# Mutating a nanobody against a Pseudomonadota head decoration protein

The starting design was a nanobody (VHH) modelled against a head decoration protein from Pseudomonadota, with CDR2 and CDR3 making most of the contacts. Every structure and effect reported here was computed, not measured.

Target sequence: MTVLTQPPGMGDVLKYELNPNFTRESVTLLAGAAYPVGAVLGRITASGKYKLATSGGTDGAQTAAAVLLYAVDATAADASALVVTRGPAIVSKAALVFDATVDDPAKTVTKHGQLTALGIIPRDTA

Starting nanobody: QVQLAESGGGLVQPGGSLRLSCSASGGTSSLNKMGWYRQAPGKQRELVASIYLNPSGYTNYADSVKGRFTISRDNVEKRVYLEMNNLKPEDTAVYYCNALDDVTQYWGQGTQVTVSS

Co-folded model of the target and the binder:
Amino acid sequence: MTVLTQPPGMGDVLKYELNPNFTRESVTLLAGAAYPVGAVLGRITASGKYKLATSGGTDGAQTAAAVLLYAVDATAADASALVVTRGPAIVSKAALVFDATVDDPAKTVTKHGQLTALGIIPRDTA
Amino acid sequence: QVQLAESGGGLVQPGGSLRLSCSASGGTSSLNKMGWYRQAPGKQRELVASIYLNPSGYTNYADSVKGRFTISRDNVEKRVYLEMNNLKPEDTAVYYCNALDDVTQYWGQGTQVTVSS
Repeated sequence: MTVLTQPPGMGDVLKYELNPNFTRESVTLLAGAAYPVGAVLGRITASGKYKLATSGGTDGAQTAAAVLLYAVDATAADASALVVTRGPAIVSKAALVFDATVDDPAKTVTKHGQLTALGIIPRDTA
Repeated sequence: QVQLAESGGGLVQPGGSLRLSCSASGGTSSLNKMGWYRQAPGKQRELVASIYLNPSGYTNYADSVKGRFTISRDNVEKRVYLEMNNLKPEDTAVYYCNALDDVTQYWGQGTQVTVSS
């Protein structure tokens, strides 16, 4: 008997969205990483590109600005991505993925607050 | 409540390989992420590798170990493994298993890895 596991998809992270025409944007992800569904992204002020939002730093990406809806492989080059950048929207806390610098519960709560300020509400969901 | 137990450390020659294992026990159902940190004498503890326990399985590696180390998980048994290949003297350190839930960060007791000719 084989247990089949579905890959993660947008529905695993995005639980509610009032109007996708308003809440979503197409952005550019900075090269150098593969970004999973649910990645919490920050915007680099100088370039306008997005990367995993950091805990600390001064390039602008230290503040959460979006949640990634589909996995994007940007390891070799910048890549286009569809994100939720504003609410009203609800995301699953458990499905979010953070940069390695977000390495304790307090830093995670800070990122949740930054998303909440955008109207993107992280919620405990199954 | 969550307890972490590491194994697999030891002495190895440069270029050699080791496989570390970490088991989580106790109230493990809410763990989000597990990983490995290391601390060499006189240095700060640093991330080596981490892996998410959610369906993404997202992994992260320190630049110094990319291409040489591989983290993997067994979600059913709540275990993580660190396969370390092409070991170098600078990889010598105590390696600590780490786990995170929404409120608490957990640490193992550490396992020594020594790379010496």

Numbering is sequential along each chain, not an antibody scheme. The binder's CDR2 lay along the target loop around V97 and reached its P8 and P36, while CDR3 rested against target residues D103 to P105. Each round mutated the parent, meaning the best design so far.

## CDR2 and CDR3 along the target's loops

Round 1 was N54→F/Y58→D. Binder N54 had hydrogen-bonded to the backbone of target A94 and L96, and Y58 had rested on target P36, L52 and V97. As far as predicted binding went, the pair was very detrimental. No reliable pose emerged. Removing a polar side chain from the backbone and putting a charge on a hydrophobic patch could each have been responsible.

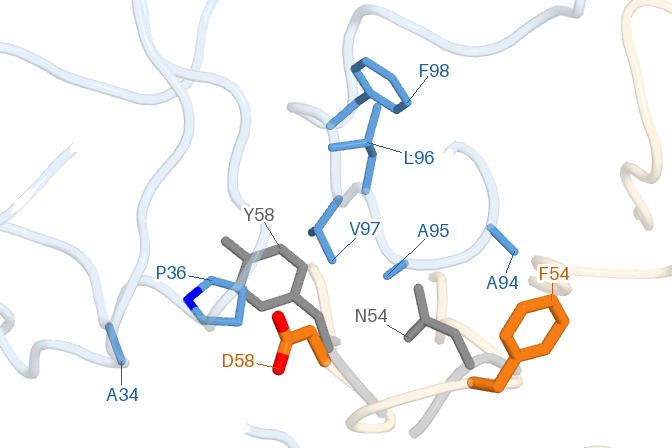
N54→F/Y58→D overlaid on the parent's pose near target P36, A94, L96 and V97, with old side chains gray, new ones orange and target residues blue. The close-ups each come from a single predicted structure, whose polar contacts are dashed; the text goes by what most predictions agree on, which may be fewer bonds.

Round 2 tried Y52→K/N54→E/L100→V/D102→Q. Besides N54's bonds, this involved Y52, which touched target V97 and hydrogen-bonded to the F98 backbone. L100 lay on target D103 to P105, and D102 sat near the like-charged target D124. The complex was predicted to form far less readily. Its geometry was uncertain, but disturbing both CDR2 backbone partners may have outweighed any relief from repulsion.

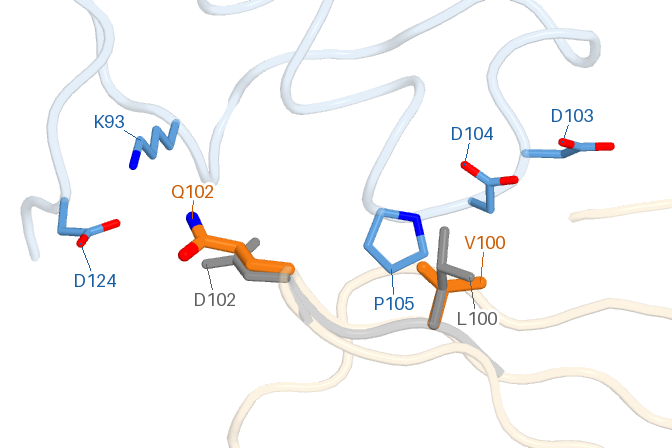
D102→Q and L100→V overlaid on the parent's pose near target D103, P105 and D124.

Round 3, Y52→F/L100→F/D102→N/T104→P, changed three of those residues plus T104, which grazed target P105. The variant seemed, in the model, to bind far less strongly than the parent, and had no dependable placement. Phenylalanine lacks the hydroxyl that probably bonded to target F98, though proline could also have distorted CDR3.

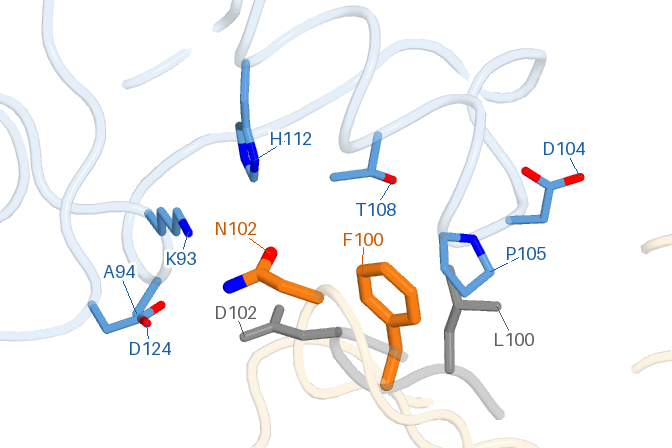
L100→F and D102→N with target D104, P105 and D124.

Round 4 combined K33→R/Y52→R/S56→N/D102→A. Alongside Y52 and D102, it altered two marginal contacts: K33 with target V102 and D103, and S56 with target P8, P36 and V97. For predicted binding, the set was strongly detrimental. The model could not place it convincingly. Loss of Y52 was again a suspect, but only one of four.

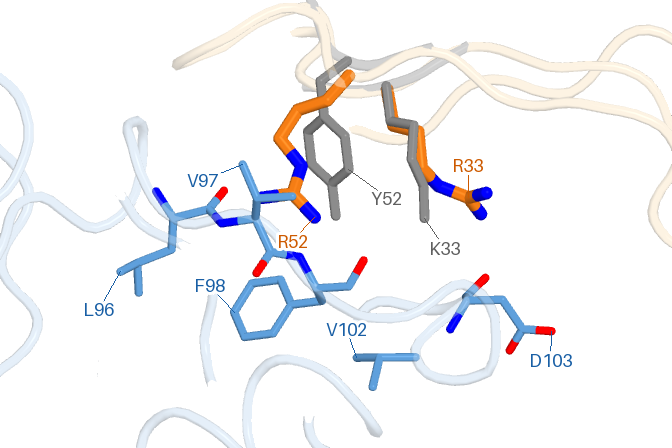
Y52→R and K33→R overlaid on the parent's pose near target V97, F98 and D103.

## The aromatic positions in CDR2

Round 5 made Y52→I alone, replacing the tyrosine that met target V97 and F98. The complex was expected to form much less readily, and no trustworthy pose was found. This isolated position 52: hydrophobicity was apparently insufficient without tyrosine's reach, flat ring or hydroxyl.

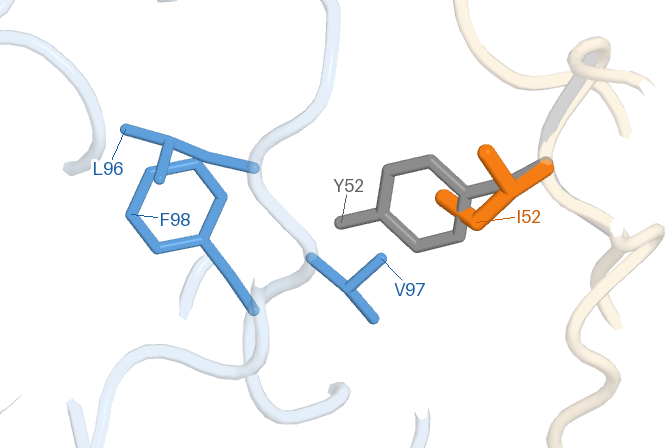
Y52→I overlaid on the parent's pose near target L96, V97 and F98.

Round 6 was Y52→P/Y58→I/T104→S/Q105→E. Both tyrosines had contacted target V97, while T104 brushed target P105 and Q105 brushed target D103 to P105. The variant appeared to bind much more weakly in the prediction, with no settled pose. Losing Y52 might have sufficed, and the new glutamate may also have been unwelcome near two target aspartates.

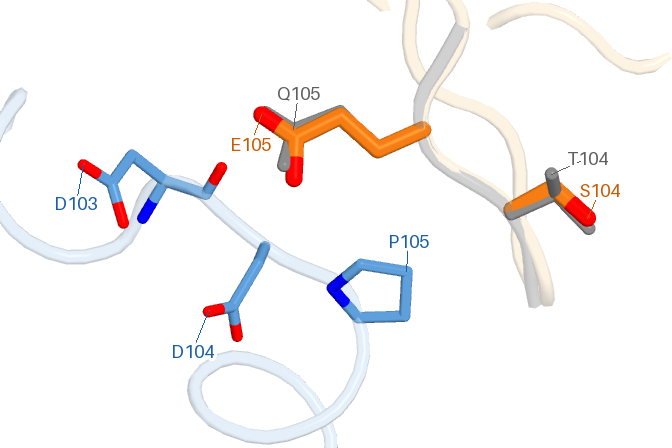
Q105→E and T104→S overlaid on the parent's pose near target D103, D104 and P105.

Round 7 tested Y58→F, on the patch formed by target P36, L52 and V97. As far as modelled binding went, it was neutral, and the parent stayed. Phenylalanine kept the same partners, suggesting that the ring did the work here and the hydroxyl was dispensable.

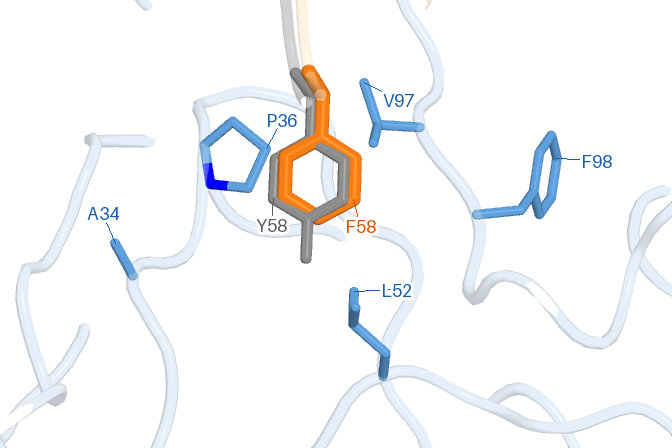
Y58→F with target P36, L52 and V97.

Round 8 brought Y52→F/P55→L/S56→R/Y58→K. It replaced both tyrosines, the P55 that rested on target P8, and the lightly engaged S56. The complex was predicted to form far less readily. Without a credible pose the cause stayed open, although the loss of Y52's hydroxyl and the new charges beside nonpolar target residues were plausible liabilities.

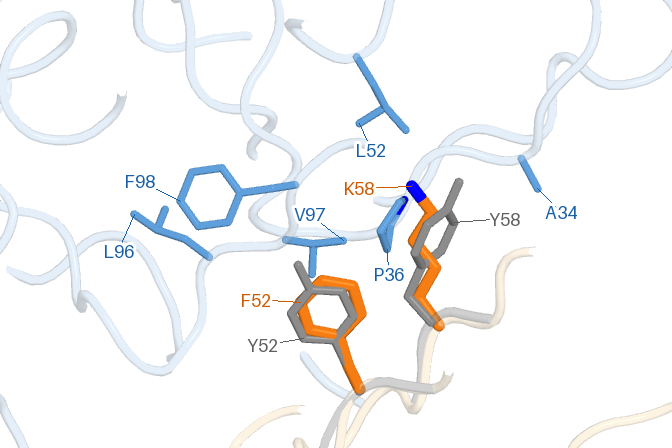
Y52→F and Y58→K overlaid on the parent's pose near target P36, L52, V97 and F98.

## The CDR2 turn and the flanking loops

Round 9 was S56→T, where serine had only skimmed target P8, P36 and V97. The variant seemed to bind more strongly than the parent in the model, and replaced it. Threonine packed against those same residues. Its extra methyl probably filled a small gap while preserving the hydroxyl.

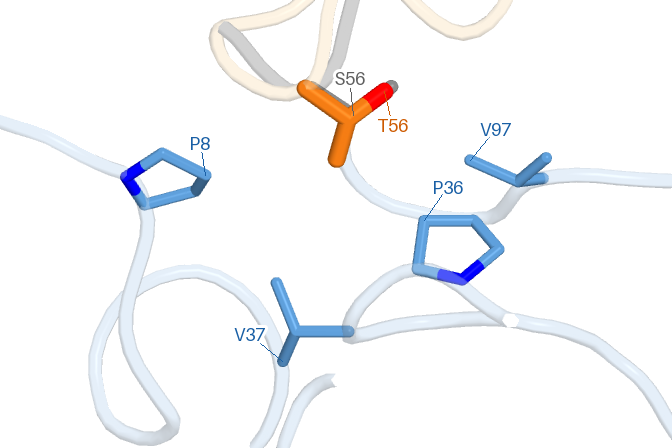
S56→T with target P8, P36 and V97.

Round 10 paired P55→K/V103→T. The proline had sat on target P8, and the valine had hardly reached target P105. For predicted binding the pair was beneficial, and both mutations were carried forward. K55 kept the P8 contact and added a salt bridge to target D12, while T103 stayed peripheral. The bridge was the likelier explanation, though neither mutation was tested alone.

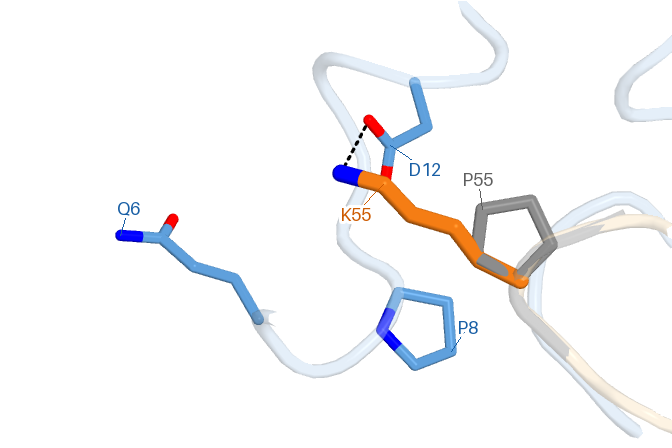
P55→K with target Q6, P8 and D12.

Round 11 introduced N32→R/Y58→F/L100→Q/D101→E. N32 had no consistent target contact, and Y58 covered its hydrophobic patch. L100 now lay on target D104, and D101 grazed target P105. The complex was predicted to form more readily, and this became the parent.

R32 packed on target A94 and formed a salt bridge with target D124. Q100 hydrogen-bonded to the target D103 backbone and lay against D104 and P105, while F58 and E101 kept their predecessors' contacts. Elsewhere, binder K33 and Y37 gained hydrogen bonds to the backbone of target V102 and D103 respectively, and T56 lost its packing on target V97. Since Y58→F alone had been neutral, the new polar contacts probably drove the gain, but no single mutation could be credited.

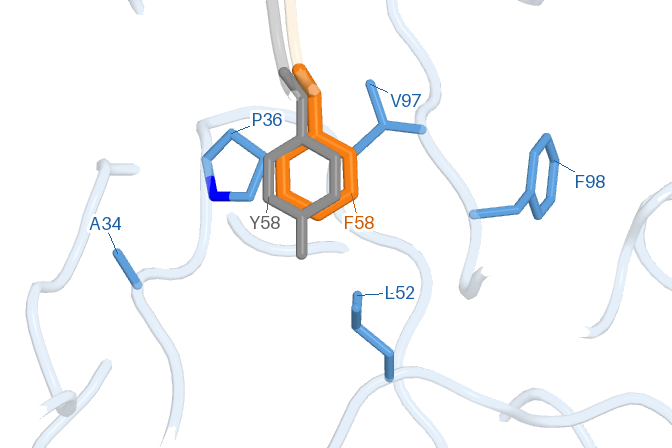
Y58→F with target A34, P36, L52 and V97.

Round 12 tried T56→I, replacing the threonine on target P8 and P36. The variant appeared to bind less strongly than the parent in the prediction. Isoleucine touched target P36 and V37 but left P8, and binder N54 lost the hydrogen bond it had by then made to the target A95 backbone. The bulkier side chain may have nudged the turn out of position.

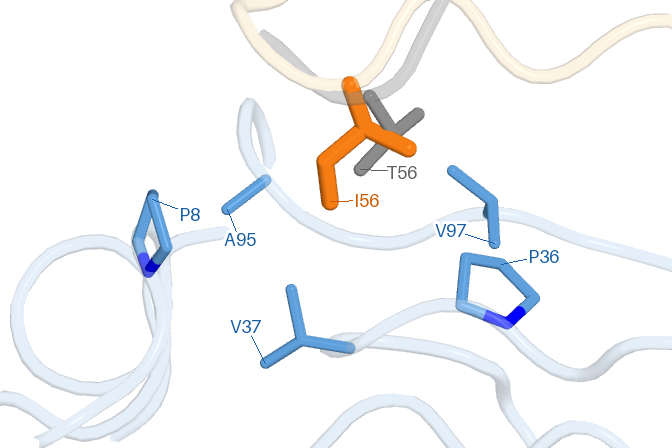
T56→I with target P8, P36, V37 and A95.

## CDR1 and CDR2 around target A94 and P36

Round 13 was R32→H/T56→R/F58→M/T103→I. R32 had bridged to target D124, T56 and F58 had shared target P36, and T103 had brushed target P105 and V109. In terms of predicted binding, the combination was very detrimental. No reliable pose resulted. Histidine, shorter and mostly uncharged, probably could not sustain the bridge, and the CDR2 changes may have spoiled the packing.

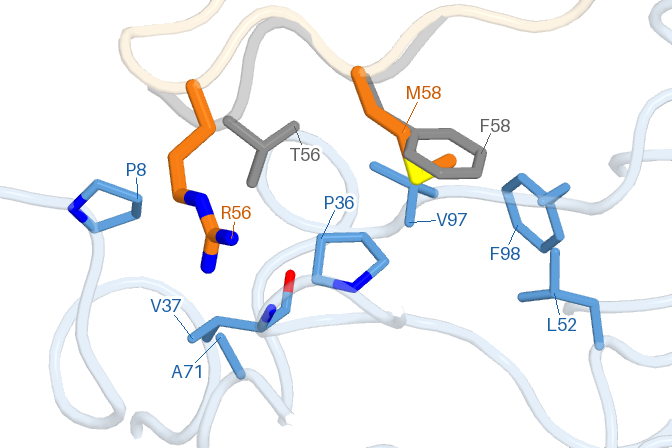
F58→M and T56→R overlaid on the parent's pose near target P8, P36, L52 and V97.

Round 14 made R32→G/N54→V/D102→L/T104→S. Along with R32, it replaced N54, bonded to the target A94 and A95 backbone, D102, which touched target K93 near D124, and T104, at the edge of target P105. The complex was expected to form much less readily, and its arrangement was unresolved. Neither glycine nor valine could offer the earlier polar side-chain contacts, which may explain the drop.

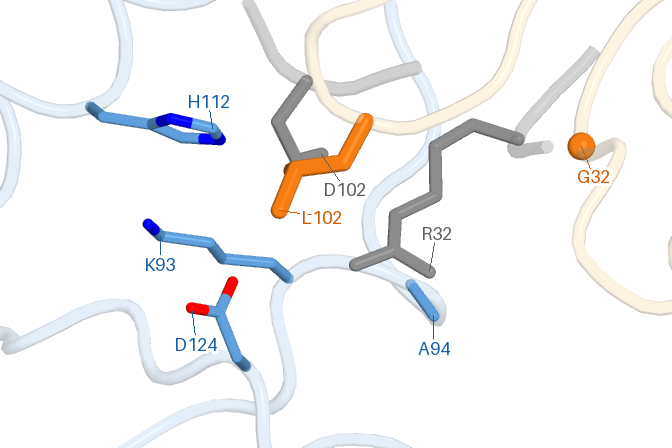
D102→L and R32→G with target K93, A94 and D124.

Round 15, N54→Y/T56→V, changed that backbone-bonded asparagine and the threonine on target P8 and P36. The variant seemed to bind far less strongly in the model. Y54 lay against target D12, A94 and A95 without the hydrogen bonds, and V56 kept only P8. Binder Y37 lost its packing on target D103, although binder D102 gained a salt bridge to target K93. The new contacts apparently could not replace a close polar fit to the backbone.

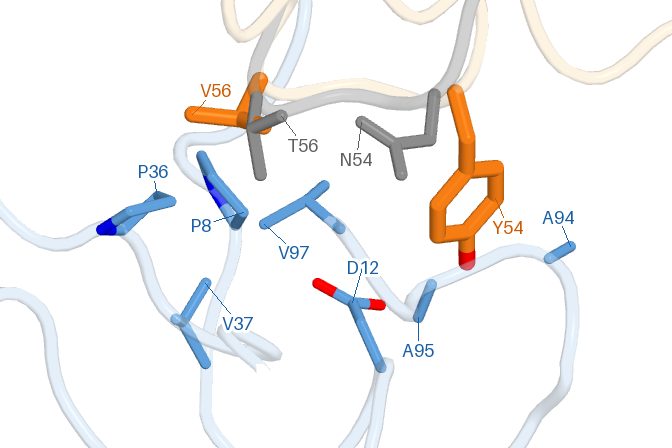
N54→Y and T56→V with target P8, D12, P36, A94 and A95.

Round 16 tested R32→V/T56→N, replacing the arginine on target A94 and D124 and the same threonine. For predicted binding, this was strongly detrimental. V32 made no lasting target contact. N56 traded target P8 for V97 and a hydrogen bond to the V37 backbone, and binder D102 again bridged to target K93. Losing the arginine plausibly outweighed those additions, though N56 may have contributed to the drop.

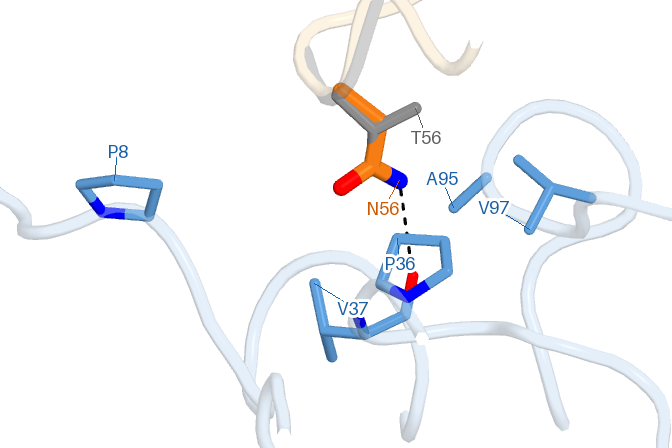
T56→N with target P8, P36, V37 and V97.

Round 17 combined R32→D/Y52→I/T104→I/Q105→F. R32 had paired with target D124 and Y52 with target V97 and F98, while T104 grazed target P105 and Q105 packed on it. The complex was predicted to form far less readily, with no convincing placement. Y52→I had already been damaging alone, and aspartate at 32 probably turned an attraction into a repulsion.

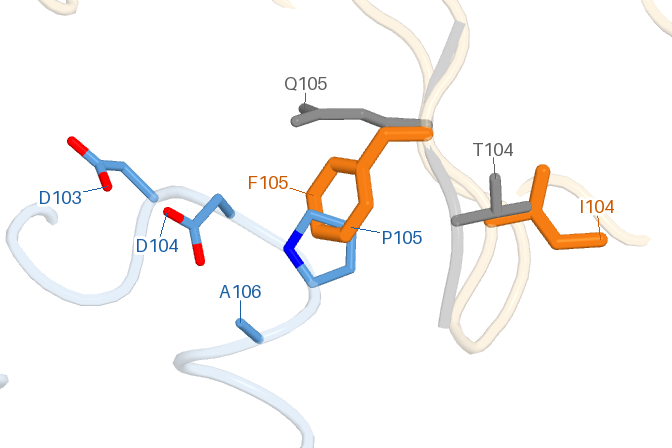
Q105→F and T104→I overlaid on the parent's pose near target D104 and P105.

Round 18 was Y52→R/T56→R, replacing the contacts with target V97 and F98 and with target P8 and P36. The variant appeared to bind much more weakly than the parent in the prediction, and its pose was uncertain. Two long, charged side chains were probably a poor match for this largely nonpolar surface.

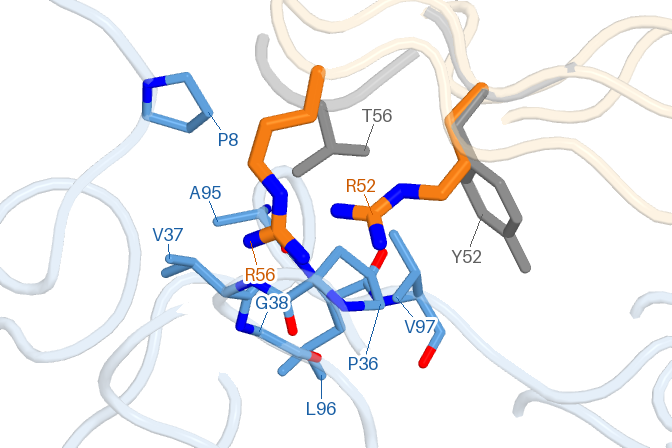
Y52→R and T56→R overlaid on the parent's pose near target P8, P36 and V97.

## What this target wants from a binder

The best design came from round 11 and carried N32→R/P55→K/S56→T/Y58→F/L100→Q/D101→E/V103→T. It was predicted to bind far better than the start, with a confidently modelled interface.

Final nanobody: QVQLAESGGGLVQPGGSLRLSCSASGGTSSLRKMGWYRQAPGKQRELVASIYLNKTGFTNYADSVKGRFTISRDNVEKRVYLEMNNLKPEDTAVYYCNAQEDTTQYWGQGTQVTVSS

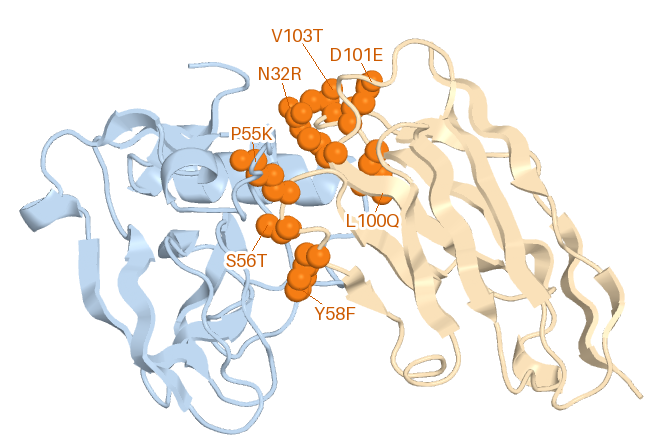
The final complex, with the target pale blue, the binder pale orange and side chains that differ from the start as orange spheres.

The predictions favored a CDR2 that combined backbone hydrogen bonds with snug packing. That meant tyrosine at 52 for target V97 and F98, asparagine at 54 for the backbone around target A94, threonine at 56 against target P8 and P36, and tyrosine or phenylalanine at 58 over target P36, L52 and V97.

Around that core they favored long, positive side chains at 32 and 55, reaching target D124 and D12, and glutamine at 100 for the target D103 backbone, although these all arrived alongside other mutations. Binder K33, Y37 and N60 supplied further hydrogen bonds to the backbone of target V102, D103 and F98.

The clearest things to avoid, by these predictions, were replacing Y52 and putting a bulky side chain at 56. Changing N54, losing R32 or placing a charge at 58 also accompanied large drops, but only in combinations. Removing the charge of binder D102 near target D124 never rescued a variant and was never tested alone, so its value remained unknown.